# Side-chain replacements in a minibinder against a bacterial NIPSNAP domain-containing protein

The target was a bacterial NIPSNAP domain-containing protein.

Target sequence: MDRMAKIISVHEYVLKSTVDEKSFHKAIQEAERRGLFQLPGLLGYHMLKGIKGSRRGCYVGIWVYVDRQAWERLWGSPEHPKEKNDYPENWRAWEEILSAFLTDDPDEIQFTAYEEWTGGLTD

Starting binder sequence: MTPQERRKELVKRLMAEAIAADDQVALDRALLLSRAKSDPEVRERLRRARTDEERRQIYREFILSRGKDPEPYLEILDGGQ

A model of the two together, with the target as the first chain:
Amino acid sequence: MDRMAKIISVHEYVLKSTVDEKSFHKAIQEAERRGLFQLPGLLGYHMLKGIKGSRRGCYVGIWVYVDRQAWERLWGSPEHPKEKNDYPENWRAWEEILSAFLTDDPDEIQFTAYEEWTGGLTD
Amino acid sequence: MTPQERRKELVKRLMAEAIAADDQVALDRALLLSRAKSDPEVRERLRRARTDEERRQIYREFILSRGKDPEPYLEILDGGQ
């Protein structure tokens, strides 16, 4: 059975100068305790700190979805994205927490979604 | 800074403080206040409000609709820690 291409979303975070890394780590732990990352079709996530290049000192959330259909059920298509009021409630709560730690509004977080390139690449 | 912007920043500060202190009650209150500000009906009503008393009543009604005692929440908004 052919494996479906995953969707990988990259969310970049810039912390307020008044918020330290330890507090942000606690915010992530609180989100996990509250189940805010339990989304249908999300396989896993990675919270990362940049160590080299233009993203050095920045924080990144990597979000891995089972396939395009699961991702679109949550967020809408790239051509017709959902409005924020239609996001899952647990994700909206996460964005409220994020707004306390980031320099920008969660709506202004830099994020890009990628589809895994699987055709012919694994042969 | 507008009164709405000041209150938004207050709520964000309270969330960060509650997380740092592991204070679940304070965090729950800050989250509900933050949710109120993102509610489309509440946002429109706040945009049209002319007085602090009108704004206070809008929040009171929202918090009551969620089955909560509004006074601790209103004290937060009035106090501006």

All structures, and all judgments of whether binding rose, fell or held steady, were computed rather than measured.

## 1. Leu31Pro

Introduced into the starting design, which served as the first reference, Leu31Pro produced a large predicted loss in binding. Leu31, in binder helix 2, had only grazed target Arg34, Ala93, Glu96 and Ile97, yet the variant could not be placed reliably on the target. Proline lacks a backbone amide hydrogen and probably distorted this interface helix.

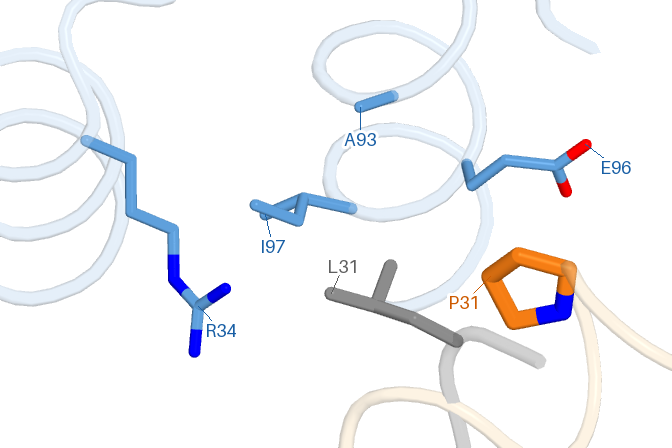
Leu31Pro laid onto the reference pose, with the old side chain in gray, the new one in orange, and target Arg34, Ala93, Glu96 and Ile97 in blue. Only one of the repeated predictions is pictured each time, with dashes for its possible hydrogen bonds; only those that persist from model to model count as bonds in the text.

## 2. Ala20Trp + Ser34Arg

The binder was changed by Ala20Trp + Ser34Arg, and severe impairment of predicted binding followed. The backbone of binder Ala20, in helix 1, had hydrogen-bonded to target Lys26, while binder Ser34, in helix 2, had packed against and hydrogen-bonded to target Glu96. No dependable complex emerged. Either bulky replacement may have crowded a site suited to a small residue.

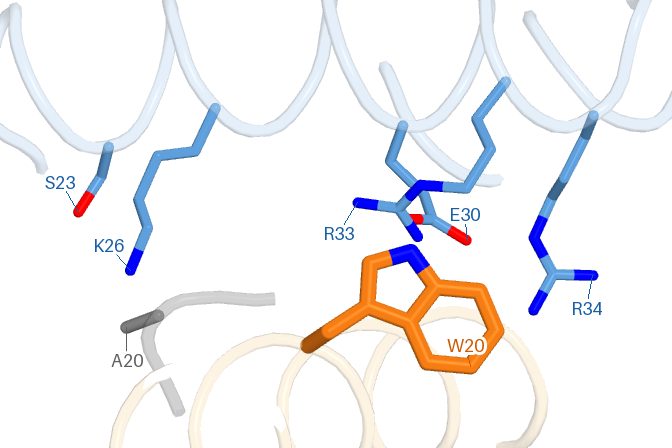
Ala20Trp laid onto the reference pose, with target Ser23, Lys26, Glu30, Arg33 and Arg34.

## 3. Leu27Phe + Gly79Arg

Under Leu27Phe + Gly79Arg, the modelled interface became stronger, and this variant became the reference. In binder helix 2, Phe27 kept the leucine's packing against target Glu30 and Arg34 and also reached target Ile97. Binder Ile19 and Arg35 gained contact with target Glu30 and Glu96, respectively. Position 79, in helix 5, had no persistent target contact before or after. Better filling of the site by the aromatic ring was a plausible explanation, although the replacements were not separated here.

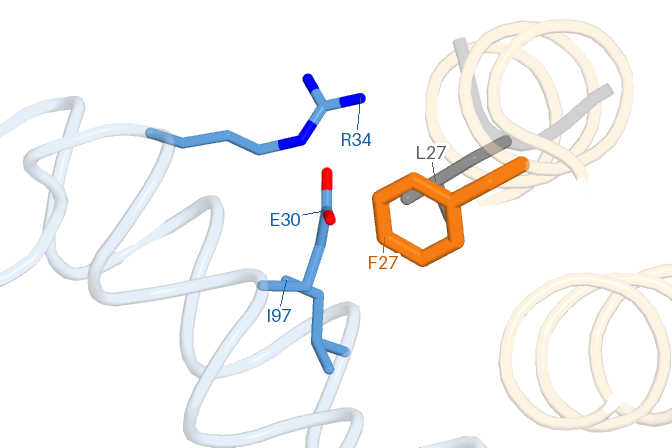
Leu27Phe with target Glu30, Arg34 and Ile97.

## 4. Gln24Asp + Tyr73Gln

Carrying Gln24Asp + Tyr73Gln, the binder was predicted to bind worse than the reference, and neither replacement was kept. Gln24, in helix 2, had hydrogen-bonded to target Glu30. Aspartate instead formed a salt bridge with target Arg33 while bringing a like charge near that glutamate, which also lost contact with binder Ile19. Neither residue at position 73, in helix 5, engaged the target steadily. These mixed changes did not reveal which replacement caused the loss.

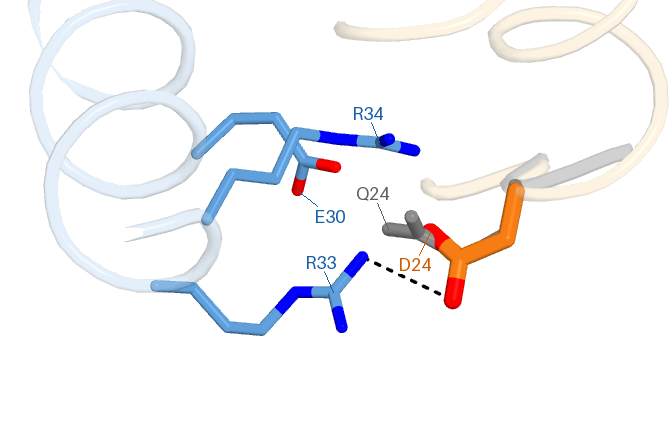
Gln24Asp with target Glu30, Arg33 and Arg34.

## 5. Met15Gln + Gln24Met

Variant Met15Gln + Gln24Met behaved as a badly compromised binder in the prediction, with no credible bound arrangement. Met15, in binder helix 1, had rested against target Glu96, Ile97 and Ala100, a largely nonpolar contact probably ill suited to an amide. Methionine at position 24 could not donate the former hydrogen bond to target Glu30. Either change could have contributed.

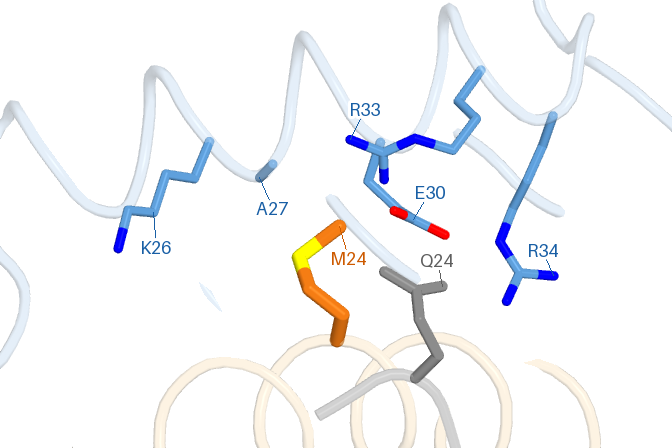
Gln24Met laid onto the reference pose, with target Lys26, Ala27, Glu30, Arg33 and Arg34.

## 6. Gln24Glu + Arg48Ala

The expected effect of Gln24Glu + Arg48Ala was that binding became neither stronger nor weaker, so the reference stood. Binder position 24 exchanged its hydrogen bond to target Glu30 for a salt bridge with target Arg33, possibly an even trade. Position 48, in helix 3, made no lasting target contact in either form.

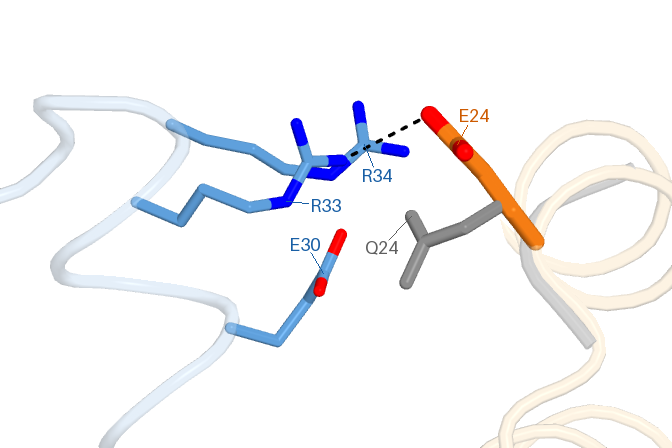
Gln24Glu with target Glu30, Arg33 and Arg34.

## 7. Gln24Asp + Ala30Val

Introduced into the reference, Gln24Asp + Ala30Val produced a computed gain in binding, and both replacements were carried forward. Binder Asp24 now formed salt bridges with both target Arg33 and Arg34, despite lying near target Glu30. Binder Ile19 gained packing against target Ile97, as did binder Leu31 against target Ala93 and Glu96. That glutamate lost its contacts with binder Met15, Arg35 and Ser38.

Binder Val30, in helix 2, had no steady target contact but may have adjusted how the helices sat. Since Gln24Asp had accompanied a loss in variant 4, the partner replacement evidently mattered.

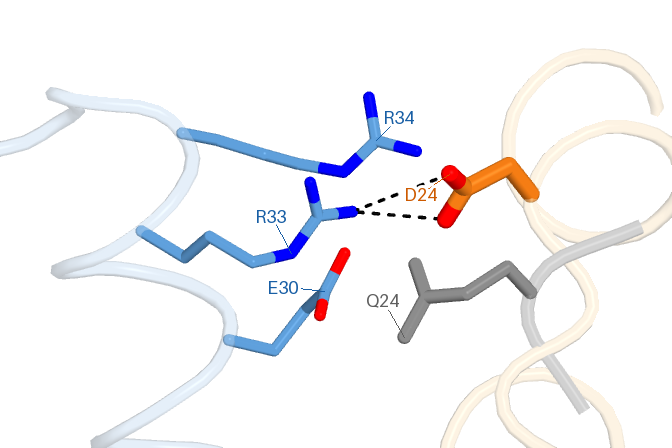
Gln24Asp with target Glu30, Arg33 and Arg34.

## 8. Ala16Ser + Ser34Asn

When the binder was changed by Ala16Ser + Ser34Asn, predicted binding was greatly impaired, and its placement became uncertain. Ala16, in helix 1, had lightly touched target Ala100 and Phe101, a nonpolar setting that may disfavor a hydroxyl. Asparagine may also have been too large to reproduce the fit of binder Ser34 against target Glu96. As in variant 2, the effect of enlarging that serine was not isolated.

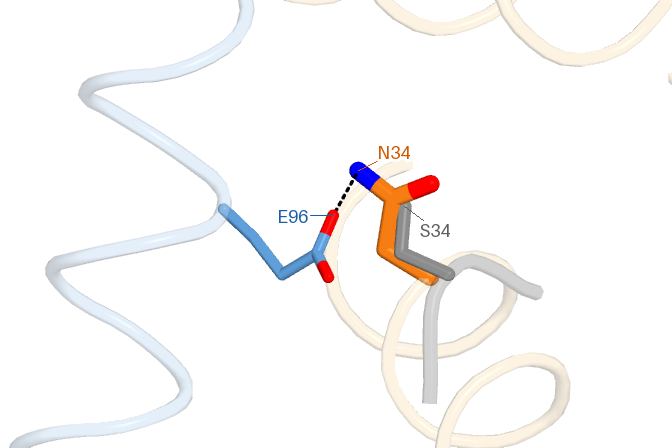
Ser34Asn with target Glu96.

## 9. Lys8Arg + Asp24Gln

Under Lys8Arg + Asp24Gln, the modelled interface became much weaker. Arg8, in binder helix 1, did not retain the lysine's salt bridge with target Asp105. Binder Gln24 hydrogen-bonded to target Glu30 and Arg33 in place of the salt bridges to the arginine pair. Binder Ile19 lost packing against target Glu30 and Ile97, and target Ala93 contacted binder Arg35 instead of Leu31. A restored hydrogen bond from binder Ser38 to target Glu96 apparently could not offset the lost charge pairing and packing.

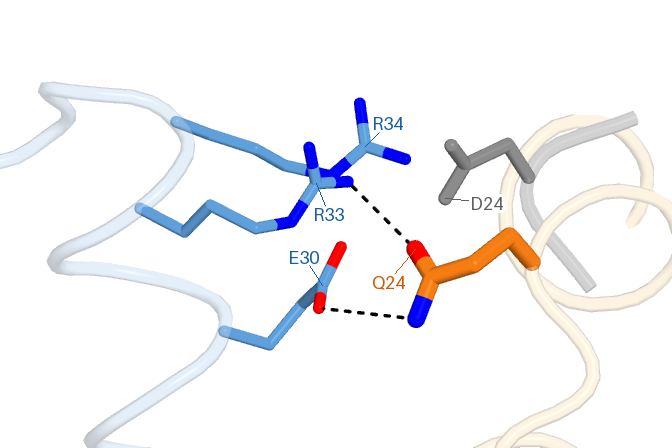
Asp24Gln with target Glu30, Arg33 and Arg34.

## 10. Leu14Glu + Ser38Asp

Carrying Leu14Glu + Ser38Asp, the binder was predicted to bind better than the reference and took its place. Ser38, in the loop after helix 2, had only brushed target Arg92 and Glu96, whereas aspartate formed a salt bridge with that arginine. Binder Lys37 also paired with target Glu96, which lost its hydrogen bond to binder Ser34, and binder Pro40 lost contact with target Asn85. Position 14, in helix 1, had no regular target partner before or after. The new charge pairs were the likelier source of the gain, although Glu14 could have helped indirectly.

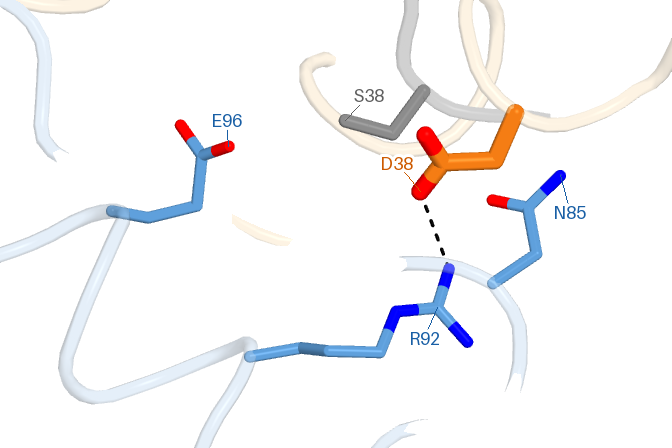
Ser38Asp with target Asn85, Arg92 and Glu96.

## 11. Lys68Arg + Tyr73Gln

Variant Lys68Arg + Tyr73Gln behaved as a severely compromised binder in the prediction and yielded no trustworthy complex. Neither binder Lys68, in a loop, nor Tyr73 had been in steady contact with the target, so the contacts did not explain the result.

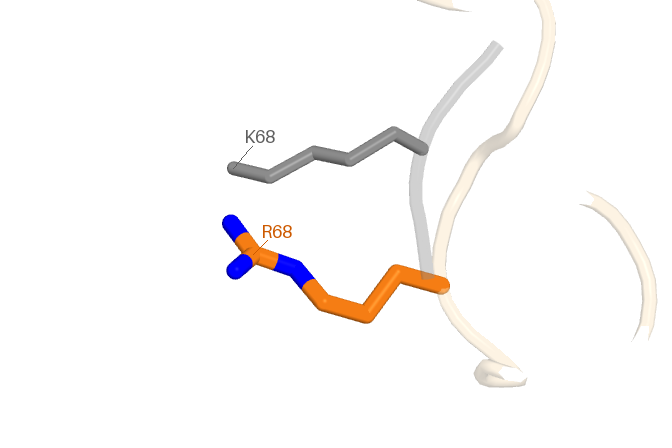
Lys68Arg laid onto the reference pose, with no target residue close enough to be drawn.

## 12. Tyr73Gln

The expected effect of Tyr73Gln alone was that binding became much weaker, again without a well-defined complex. This replacement was therefore enough to produce a loss like that of variant 11, and it may have contributed in variant 4. Lacking a steady target contact in the reference, the tyrosine ring may have supported the binder's own fold or the placement of helix 5.

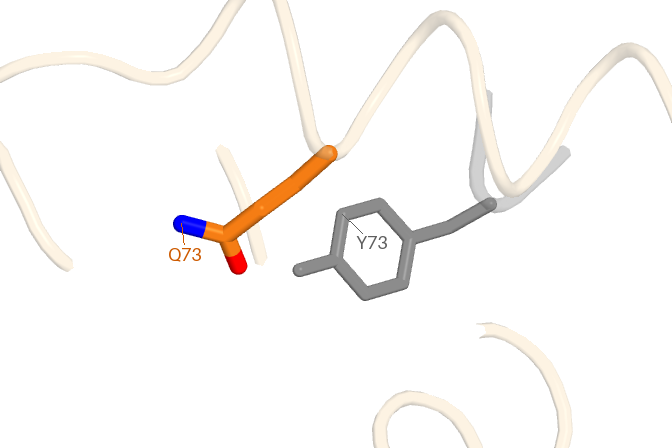
Tyr73Gln laid onto the reference pose, with no target residue close enough to be drawn.

## 13. Phe27Gln + Asp38Gln

Introduced into the reference, Phe27Gln + Asp38Gln produced a large predicted loss in binding and left the binding mode unresolved. The replacements removed both the ring that lay against target Glu30, Arg34 and Ile97 and the charge that paired with target Arg92. Neutral, polar glutamine probably served neither role, but the share of each loss was unknown.

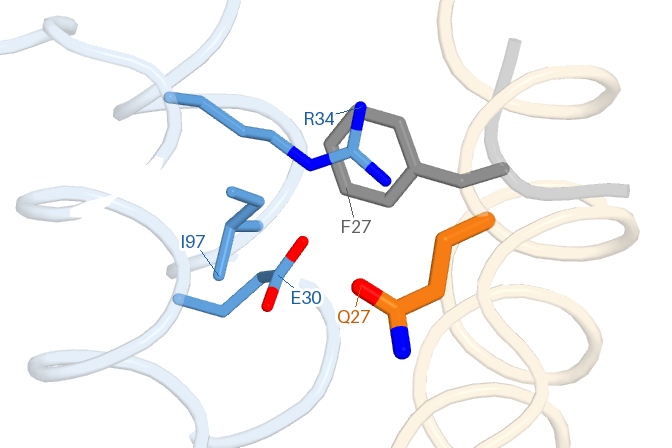
Phe27Gln with target Glu30, Arg34 and Ile97.

## 14. Lys12Tyr + Asp24Glu

The binder was changed by Lys12Tyr + Asp24Glu, and computed binding fell sharply, with no reliable placement on the target. Lys12, in helix 1, had lain against target Ser99 and Ala100 and formed a salt bridge with target Asp105, which tyrosine could not replace. Binder Glu24 kept the negative charge on a longer side chain. Its tolerance in variant 6 pointed toward Lys12Tyr, although that earlier comparison had been with glutamine rather than aspartate.

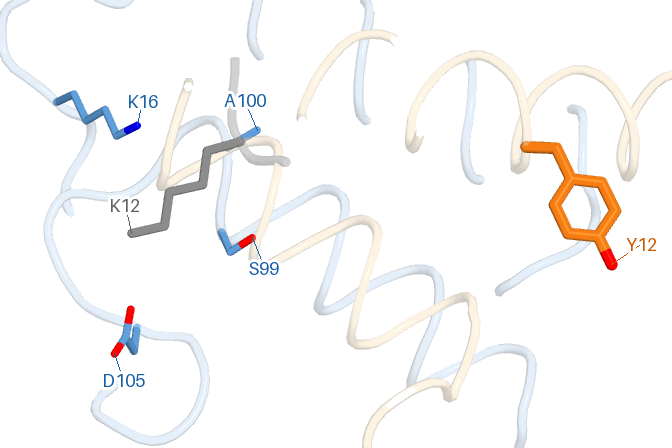
Lys12Tyr laid onto the reference pose, with target Lys16, Ser99, Ala100 and Asp105.

## 15. Asp24Tyr

Under Asp24Tyr, the interface was predicted to become far weaker, and no convincing complex was obtained. This single replacement removed the carboxylate that had bridged target Arg33 and Arg34. Lost charge, added bulk or both were the probable cause.

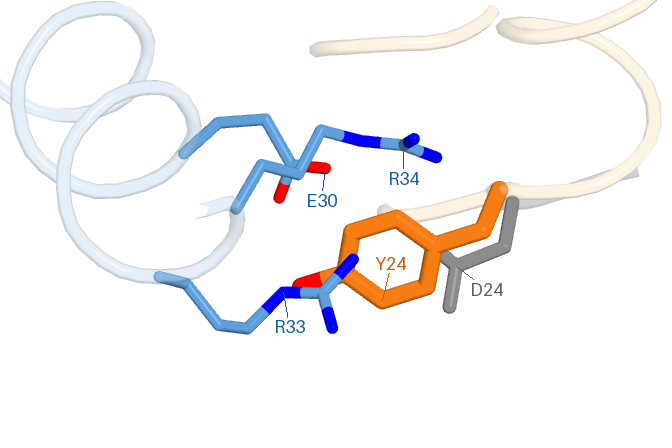
Asp24Tyr laid onto the reference pose, with target Glu30, Arg33 and Arg34.

## 16. Phe27Leu

Carrying Phe27Leu, the binder was predicted to bind far worse than the reference and could not be positioned with confidence. Phenylalanine had contacted target Glu30, Arg34 and Ile97, whereas the original leucine had not reached the isoleucine. The reversal supported a role for the ring in the gain of variant 3. Leucine had allowed a defined complex in the starting design, however, so this contact did not fully explain the size of the loss.

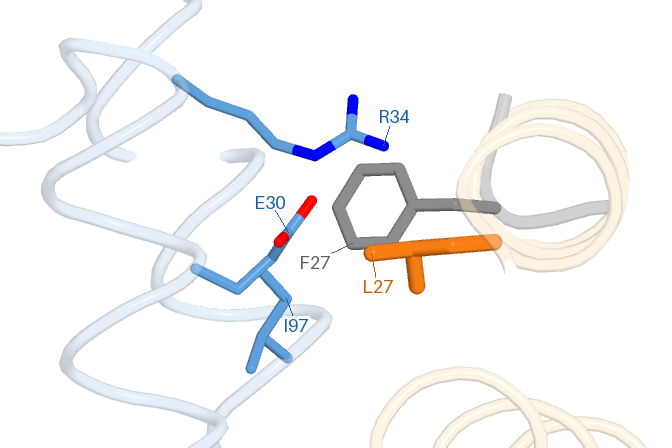
Phe27Leu with target Glu30, Arg34 and Ile97.

## 17. Arg43Tyr

Variant Arg43Tyr behaved as an improved binder in the prediction and became the reference. Position 43, in helix 3, made no steady target contact with either side chain, but new contacts appeared along helix 5. Binder Pro72 packed against target Glu89, and binder Ile76 met target Leu36 and formed a backbone hydrogen bond with target Arg34. Binder Lys8 lost its salt bridge with target Asp105, and binder Ile19 its packing against target Glu30 and Ile97. The tyrosine presumably acted indirectly, perhaps by altering how helix 5 sat within the binder.

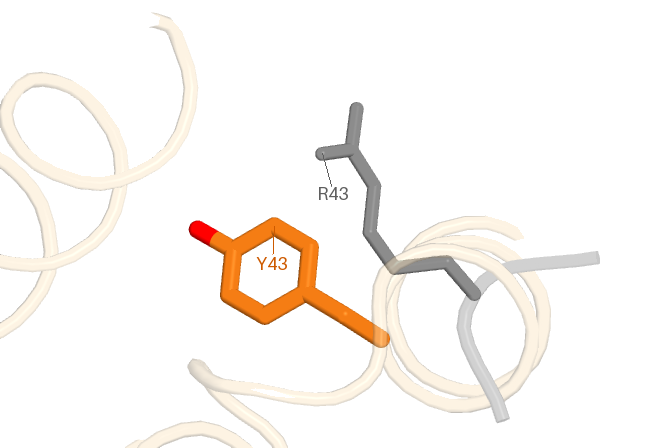
Arg43Tyr with the previous binder laid onto the new pose and no target residue close enough to be drawn.

## Final design and interface preferences

Variant 17 was the best design overall, with a confidently modelled interface and far better predicted binding than the start. It carried Leu14Glu + Gln24Asp + Leu27Phe + Ala30Val + Ser38Asp + Arg43Tyr + Gly79Arg.

Final binder sequence: MTPQERRKELVKREMAEAIAADDDVAFDRVLLLSRAKDDPEVYERLRRARTDEERRQIYREFILSRGKDPEPYLEILDRGQ

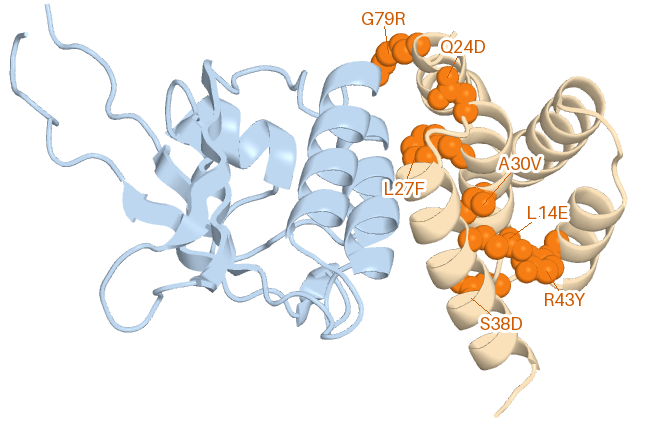
The final complex, with the target in pale blue, the binder in pale orange and side chains that differ from the start as orange spheres.

The predictions favored a nonpolar center, with binder Met15, Ile19 and Phe27 together covering target Ala27, Ile97, Ala100 and Phe101. At position 27, the aromatic ring was preferred to leucine. Beside this center they favored acidic side chains facing the target's basic residues: binder Asp22 at target Lys26, Asp28 at target Arg34, and the short Asp24 at target Arg33 and Arg34. Binder Asp38 accompanied a gain when it paired with target Arg92, although that pair was not among the final design's main contacts.

Tyrosine was favored at binder positions 43 and 73, although neither had a steady target contact when tested. In the final complex, binder Tyr73 lay against target Ala93 and hydrogen-bonded to target Glu96, while binder Ile76, Leu77 and Arg79 converged on target Arg34.

The predictions disfavored proline at binder position 31, tyrosine at 24 and glutamine at 73. On the weaker evidence of paired replacements, they also argued against enlarging binder Ala20 or Ser34, making positions 15, 16 or 27 polar, and giving up Lys12.